# Reading an antibody interface on the ribonuclease P protein

A glutamate projects from a helix of the target, the protein component of ribonuclease P from Acidobacteriota, flanked by a tyrosine and a glutamine. Our binder, an antibody Fv, sits over this helix and a nearby strand. Structures and changes in binding are all computed, and no measurement has checked them.

Target: MRHTLRPHERVRRRPEFLQAYEQGRKHHARFMTMFARECSLPAARLGVSATRKFGPAVVRNRAKRRARELFRHHKPMPGVDLVIIPRRGFDTVAFQELVTDFLSALRRLRVRVVANEGMAT

Starting design: VH: EVQLQQSGAELVKPGASVKLSCKASGYTFEFHMTHWVKQRPGQGLEWIGLIFMLEDLTYYNEKFKTRATLTVDKSSSTAYMQLSSLTSEDSAVYYCARRNKGTNGKSFFVWGTGTTVTVSS VL: QIVLTQSPALMAASPGEKVTITCSVSSSISTNYLHWYQQKSETSPKPWIYGTSNLASGVPIRFSGSGSGTSYSLTISSLEAEDAATYYCQQNQSLPRTFGGGTKLEIK

Here is the predicted structure of the unmutated complex.
């Protein structure tokens, strides 16, 4: 909960989302649509696009929090903007199912992840 | 390959509005943006704006922001541009364009057939 | 917004000559986002070179592109009559999308 993304790790501006949508690779996963755009920034960044079509504000905020948690635990290598559009179930499904879906999407988009030093194997 | 067929030439009076269409045919991207570009006779190319169908999002060049309106009909894969308060400066060929599906984030415009608008008193 | 400046605006050259057209960019961009289009009279622009140096489908190998940062060019190694056209550079790294002013190439 307290481990929010730093400002430089967020895609926040509308033009930057549009660039990821147009220029990035795209994958429709089970619980999310993911875009990955290569950029020259020294960090990986996350944008979350949860619109009124996804649900009321409480539901959208829950989805944003879960997306940030995925990104924080499985951070891409620097030089990519990652944008997630939550799909049905993203806010409610067991978190481990989201992790599986997220990592599969990263692999499909050929996004490399920083190794977690505390993980077995 | 994407083909972009545009509506026919328009002759309109100053102060009027015009609505131009751009229909995609052939293979298309599942997610796509439609861009609009103006070219006055013997002059360069000027970007008007874009519309992203998935999010119902638009982004305009500041020059056109108050007079141009971009819309889509998702069921027919047709994009529209309405331009209001026409003057002689608006006499031009108007192109729609969509990016070619590039690998690794590279993309360029594939252009529509163009619509000539003539504003005449 | 990113401004693209092409030089020259107009040029003429003889068949067989080497031609170079330049595109100066007001701030540095990645080579992935600089593109060239060819436009002939009364037709739509055609993709010509993308990502600085990649030829679009059907473009003759006498065309090449190069550059980085703020300086880019399109080169025709040996001009042919069919190459008479206007050439535009374009960037799509940033919104708004912007184009160079064009270079009209004529055959002497």
């Amino acid at each position: 909960m307290r481990h929010t993304l730093r400002p430089h790790e967020r895609v926040r501006r509308r033009p930057e989302f549009l660039q990821a949508y147009e220029q990035g690779r795209k994958h429709h996963a089970r619980f999310m649509t993911m875009f990955a755009r290569e950029c020259s920034l020294p960090a990986a960044r996350l944008g979350v696009s949860a619109t009124r079509k996804f649900g009321p504000a409480v539901v959208r905020n829950r989805a944003k929090r879960r997306a940030r948690e995925l990104f924080r635990h499985h951070k891409p290598m620097p030089g990519v903007d990652l944008v997630i559009i939550p799909r049905r179930g993203f806010d409610t499904v067991a978190f481990q199912e989201l992790v599986t879906d997220f990592l599969s999407a990263l692999r499909r988009l050929r996004v490399r992840v920083v190794a977690n030093e505390g993980m077995a194997t | 390959e994407v083909q972009l067929q545009q509506s026919g030439a328009e002759l309109v009076k100053p102060g009027a509005s015009v609505k131009l269409s751009c229909k995609a045919s052939g293979y298309t991207f599942e997610f796509h943006m439609t861009h609009w570009v103006k070219q006055r006779p013997g002059q360069g190319l000027e970007w008007i704006g874009l519309i992203f169908m998935l999010e119902d999002l638009t982004y305009y060049n500041e020059k056109f922001k108050t007079r141009a309106t971009l819309t889509v009909d998702k069921s027919s894969s047709t994009a529209y541009m309405q331009l209001s308060s026409l003057t002689s400066e608006d006499s031009a060929v108007y192109y729609c364009a969509r990016r070619n599906k590039g690998t690794n984030g590279k993309s360029f415009f594939v252009w529509g057939t163009g619509t000539t608008v003539t504003v005449s008193s | 917004q990113i401004v693209l400046t092409q030089s020259p605006a107009l040029m003429a050259a003889s068949p067989g000559e080497k031609v170079t057209i330049t595109c100066s960019v007001s701030s540095s961009i990645s080579t992935n986002y600089l593109h060239w289009y060819q436009q002939k009279s009364e037709t739509s622009p055609k993709p010509w070179i993308y990502g600085t140096s990649n030829l679009a489908s059907g473009v003759p190998i006498r065309f090449s592109g190069s550059g980085s940062g703020t300086s880019y060019s399109l080169t025709i190694s040996s001009l042919e009559a069919e190459d008479a056209a206007t050439y535009y550079c374009q960037q799509n790294q940033s919104l708004p999308r912007t184009f160079g002013g064009g270079t009209k190439l004529e055959i002497k």

Numbering runs sequentially along each chain, not by an antibody scheme. Each mutant is built from and compared with the reference, the best design so far.

At the start, the target's Glu22 meets heavy-chain Met33, His35 and Arg99 and forms a salt bridge with light-chain Arg97. Heavy-chain side chains cover the target's Leu18 and Tyr21, while the light chain hydrogen-bonds to its Gln19 and Gln23.

## 1. Heavy-chain E55L

With E55L in CDR-H2, predicted binding is essentially unchanged, so the reference stays. The glutamate lies against the target's Tyr21 and hydrogen-bonds to its Ser49. Leucine keeps the ring contact and trades the bond for contact with the target's Ile85, apparently an even exchange.

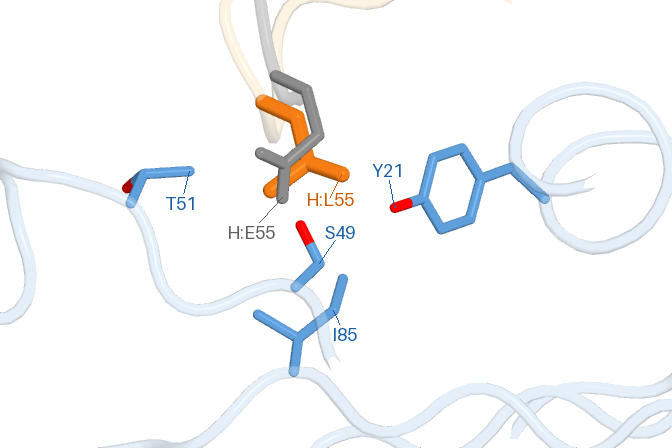
Heavy-chain E55L near target Tyr21, Ser49, Thr51 and Ile85, with the old side chain gray, the new one orange and target residues blue. Dashes in these pictures mark polar contacts in a single prediction; some don't hold up in repeat predictions, and the text doesn't count them.

## 2. Heavy-chain E55L and N104G

Pairing E55L with N104G in CDR-H3 also leaves predicted binding about level, and neither is kept. Leu55 behaves as before. Asn104 only grazes the target's Arg25, Glu38 and Arg110, and glycine merely brushes its Gln23, so there seems little to lose here in this reference.

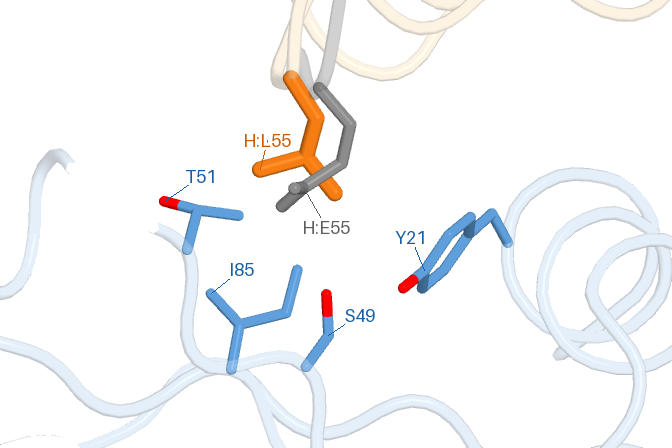
Heavy-chain E55L with target Tyr21, Ser49, Thr51 and Ile85.

## 3. Light-chain Y33H

The CDR-L1 mutant Y33H is about as likely to bind as the reference, by the model, and is set aside. Tyrosine rests on the target's Gln23 and hydrogen-bonds to its Arg37 and Glu38 backbone; the shorter histidine hardly reaches Gln23. Gains elsewhere, including a salt bridge from heavy-chain Arg99 to the target's Glu22, may compensate.

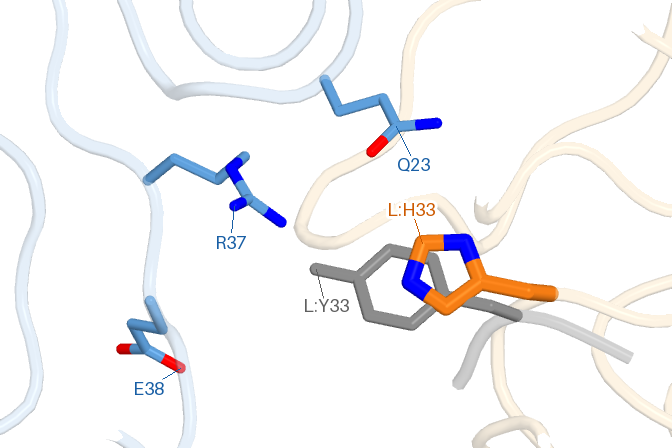
Light-chain Y33H with target Gln23, Arg37 and Glu38.

## 4. Light-chain S94F

S94F in CDR-L3 is predicted to bind far more weakly and is discarded. Serine makes only glancing contact with the target's Gln19, and with phenylalanine the complex cannot be placed reliably. The ring may crowd a loop that lies close to the helix, but no dependable structure is available to show it.

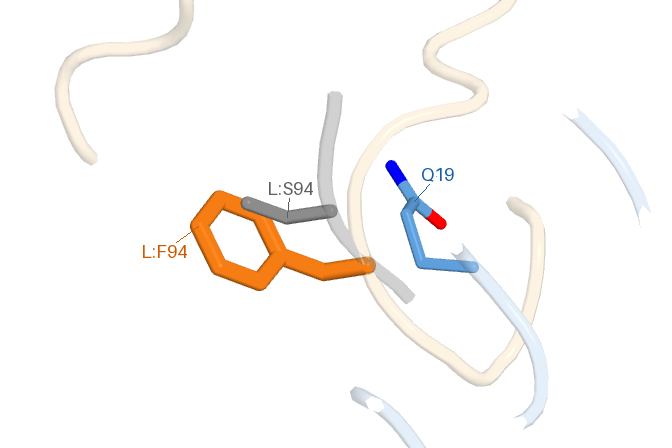
Light-chain S94F with target Gln19.

## 5. Heavy-chain E30N and H35Y

Together, E30N and H35Y in CDR-H1 make no real difference to predicted binding, and the reference stands. Position 30 has no lasting target contact with either residue. Tyr35 hydrogen-bonds to the target's Glu22 as histidine does, and also leans against it, suggesting that either donor can serve.

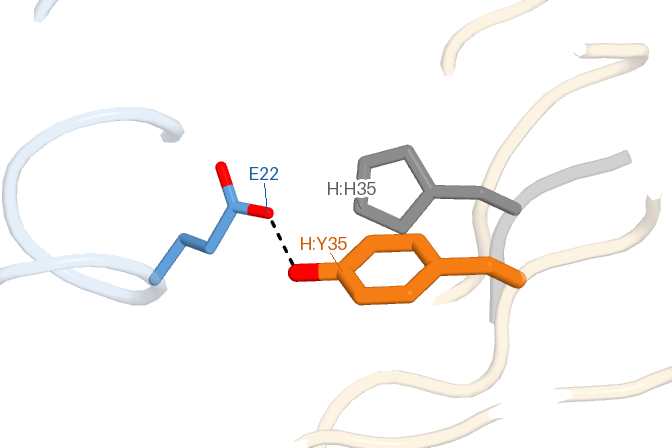
Heavy-chain H35Y with target Glu22.

## 6. Heavy-chain R99T and light-chain N92S

The mutant combining heavy-chain R99T and light-chain N92S is predicted to bind more tightly and becomes the reference. In CDR-H3, Arg99 hydrogen-bonds to the backbone of the target's Glu22, whereas threonine bonds to its side chain. In CDR-L3, Ser92 preserves the backbone bonds that asparagine makes to the target's Gln19 and Gln23. A short hydroxyl donor plausibly suits the carboxylate, but neither replacement is tested alone.

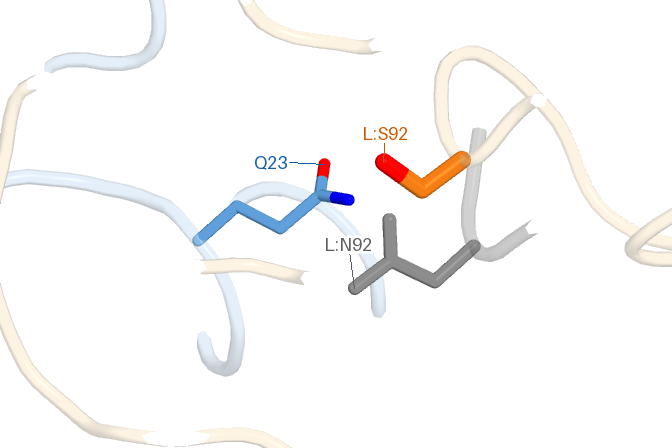
Light-chain N92S with target Gln23.

## 7. Light-chain Q93N

Shortening a CDR-L3 side chain with Q93N makes the design more likely to bind, by the model, and it is carried forward. Both residues use their backbone to hydrogen-bond to the target's Gln19 and Arg37, so local contacts do not explain the gain. Elsewhere, heavy-chain Lys101 gains a bond to the backbone of the target's Gly24.

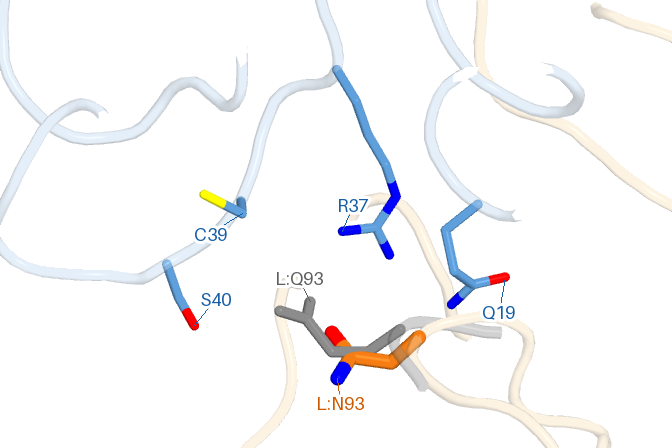
Light-chain Q93N with target Gln19, Arg37, Cys39 and Ser40.

## 8. Heavy-chain K106A

K106A in CDR-H3 is predicted to bind more weakly, so lysine stays. Lysine has no stable target contact, while alanine touches the target's Glu22 and Gln23. However, the Lys101 bond just gained disappears, and light-chain Ser92 and Leu95 lose the target's Gln23 and Leu18, respectively. The new contact seems to come at its neighbours' expense.

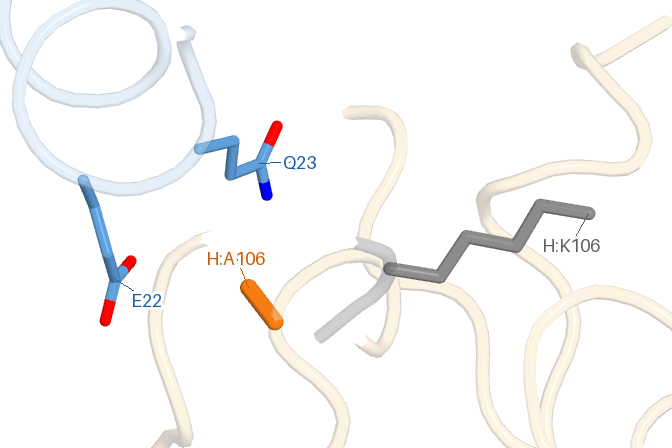
Heavy-chain K106A with target Glu22 and Gln23, the old binder laid onto the new pose.

## 9. Heavy-chain M33S

Predicted binding tightens with M33S in CDR-H1, giving a new reference. Methionine lies against the target's Leu18 and Glu22; serine gives up Leu18 but hydrogen-bonds to Glu22. Heavy-chain Phe52 now reaches that glutamate too, and heavy-chain Thr103 pairs backbone to backbone with the target's Gln23, although some other contacts lapse. A carboxylate enclosed by a binder needs donors to replace water, which probably favors the hydroxyl.

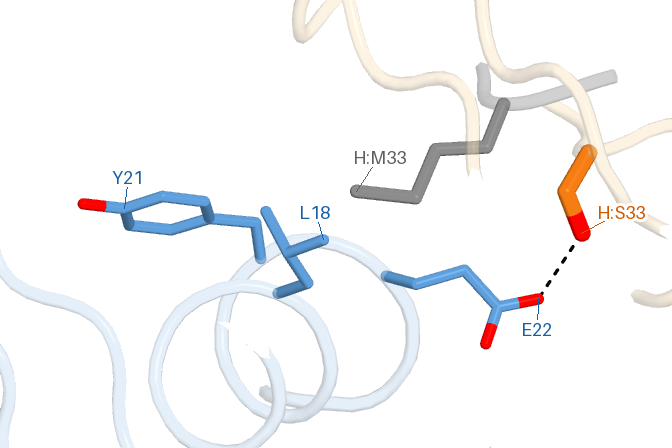
Heavy-chain M33S with target Leu18, Tyr21 and Glu22.

## 10. Heavy-chain T58W

T58W in CDR-H2 is predicted to bind about as well as the reference and is not adopted. Threonine and tryptophan both hydrogen-bond to the target's Arg14 through their backbone, which may explain why such a large change of side chain matters so little.

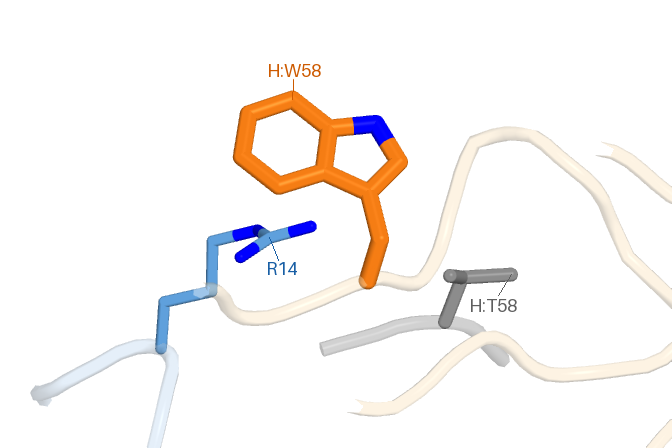
Heavy-chain T58W with target Arg14.

## 11. Heavy-chain E55S and N104L

By the model, E55S with N104L is much less likely to bind, and both are dropped. In the current reference, Asn104 is well engaged: it pairs backbones with the target's Gln23, lies against its Arg37 and Glu38, and hydrogen-bonds to the Glu38 backbone. Leucine holds none of this. Ser55 keeps the target's Tyr21 but loses the glutamate's contact with Phe35 and salt bridge to Lys26, both also on the target. The binder shifts, and either replacement could be responsible.

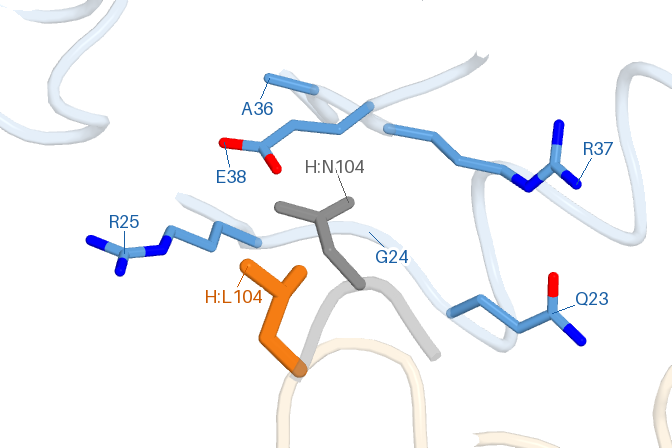
Heavy-chain N104L with target Gln23, Gly24, Arg25, Ala36, Arg37 and Glu38.

## 12. Heavy-chain T103I and light-chain I29W

Heavy-chain T103I with light-chain I29W is predicted to bind far more weakly, leaving the reference in place. Ile103 loses threonine's backbone pairing with the target's Gln23, while position 29 in CDR-L1 only skims the target's Ser40 with either residue. The binder moves, and heavy-chain Ser33 and Phe52 no longer nestle against the target's Glu22. A disturbed CDR-H3 is plausible, though the bulky tryptophan may contribute.

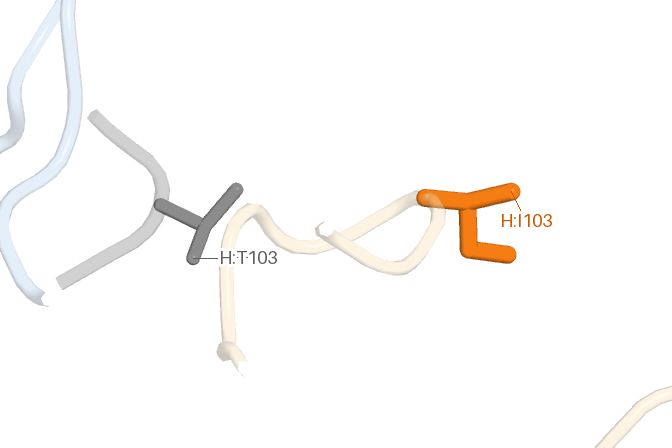
Heavy-chain T103I, the old binder laid onto the new pose, with no target residue near enough to draw.

## 13. Heavy-chain S33I and light-chain L95V

Combining heavy-chain S33I with light-chain L95V sharply lowers the modelled likelihood of binding, and neither is retained. Isoleucine touches the target's Glu22 but cannot supply serine's hydrogen bond. Val95 keeps leucine's contacts with the target's Pro15 and Gln19 and adds a backbone bond to Gln19. Heavy-chain Thr103 and Asn104 lose their pairing with the target's Gln23. The missing hydroxyl is the likelier cause, consistent with mutant 9, but it is not isolated.

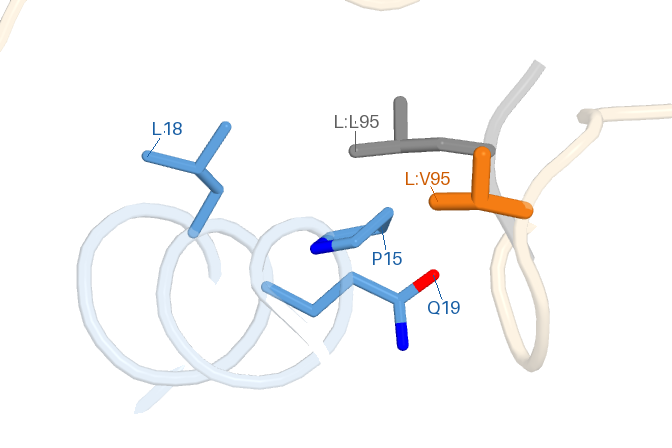
Light-chain L95V with target Pro15, Leu18 and Gln19.

## 14. Heavy-chain F31Y and L57M

With F31Y and L57M, the design is predicted to bind more tightly, and both enter the reference. Position 31 in CDR-H1 makes no persistent target contact before or after. In CDR-H2, Leu57 touches the target's Leu18, while the longer, flexible methionine spans Leu18 and Tyr21; heavy-chain Glu55 leaves that ring. Better nonpolar coverage is a reasonable explanation, though the replacements are only tested together.

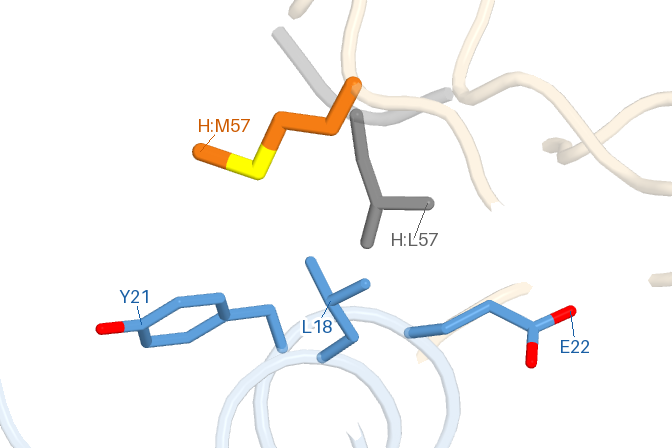
Heavy-chain L57M with target Leu18, Tyr21 and Glu22.

## 15. Heavy-chain N104Q

N104Q is predicted to bind much more weakly and is rejected. Glutamine keeps the amide yet loses asparagine's contacts with the target's Gln23, Arg37 and Glu38. Heavy-chain Lys101 and Gly102 also release the target's Glu22. One extra methylene apparently spoils the loop's fit. Glycine is tolerated in mutant 2, but there Asn104 is not yet engaged.

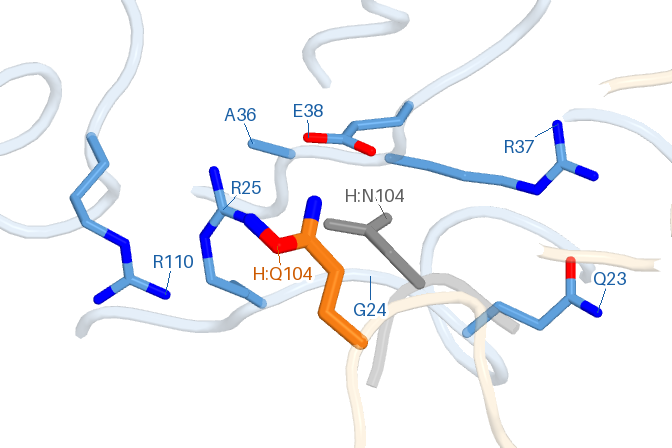
Heavy-chain N104Q with target Gln23, Gly24, Arg25, Ala36, Arg37, Glu38 and Arg110.

## What this target wants

The best design is mutant 14, predicted to bind far more tightly than the start, with a confidently modelled interface. It carries heavy-chain F31Y, M33S, L57M and R99T and light-chain N92S and Q93N.

Final design: VH: EVQLQQSGAELVKPGASVKLSCKASGYTFEYHSTHWVKQRPGQGLEWIGLIFMLEDMTYYNEKFKTRATLTVDKSSSTAYMQLSSLTSEDSAVYYCARTNKGTNGKSFFVWGTGTTVTVSS VL: QIVLTQSPALMAASPGEKVTITCSVSSSISTNYLHWYQQKSETSPKPWIYGTSNLASGVPIRFSGSGSGTSYSLTISSLEAEDAATYYCQQSNSLPRTFGGGTKLEIK

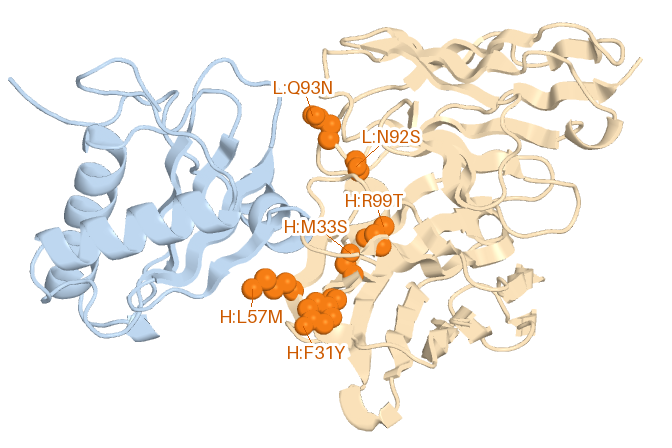
The final complex, with the target pale blue, the binder pale orange and side chains that differ from the start as orange spheres.

The predictions favor surrounding the target's Glu22 with donors: small hydroxyl side chains at heavy-chain 33 and 99, histidine or tyrosine at heavy-chain 35, and a salt bridge from light-chain Arg97. Nonpolar and aromatic side chains belong over the target's Pro15, Leu18 and Tyr21, supplied by heavy-chain Phe52, Met57 and Tyr59 and light-chain Leu95.

Much of the remaining interface uses the binder's backbone. Heavy-chain residues 102 to 104 pair with the target's Glu22 and Gln23, with asparagine preferred at 104 once the loop is seated. Light-chain residues 92 to 95 bond to the target's Gln19, Gln23 and Arg37, with compact polar side chains favored at 92 to 94.

The predictions argue against a bulky ring at light-chain 94, a longer side chain at heavy-chain 104 and alanine at heavy-chain 106. Less certainly, because the evidence comes from paired replacements, they also discourage hydrophobic residues at heavy-chain 33, 103 and 104.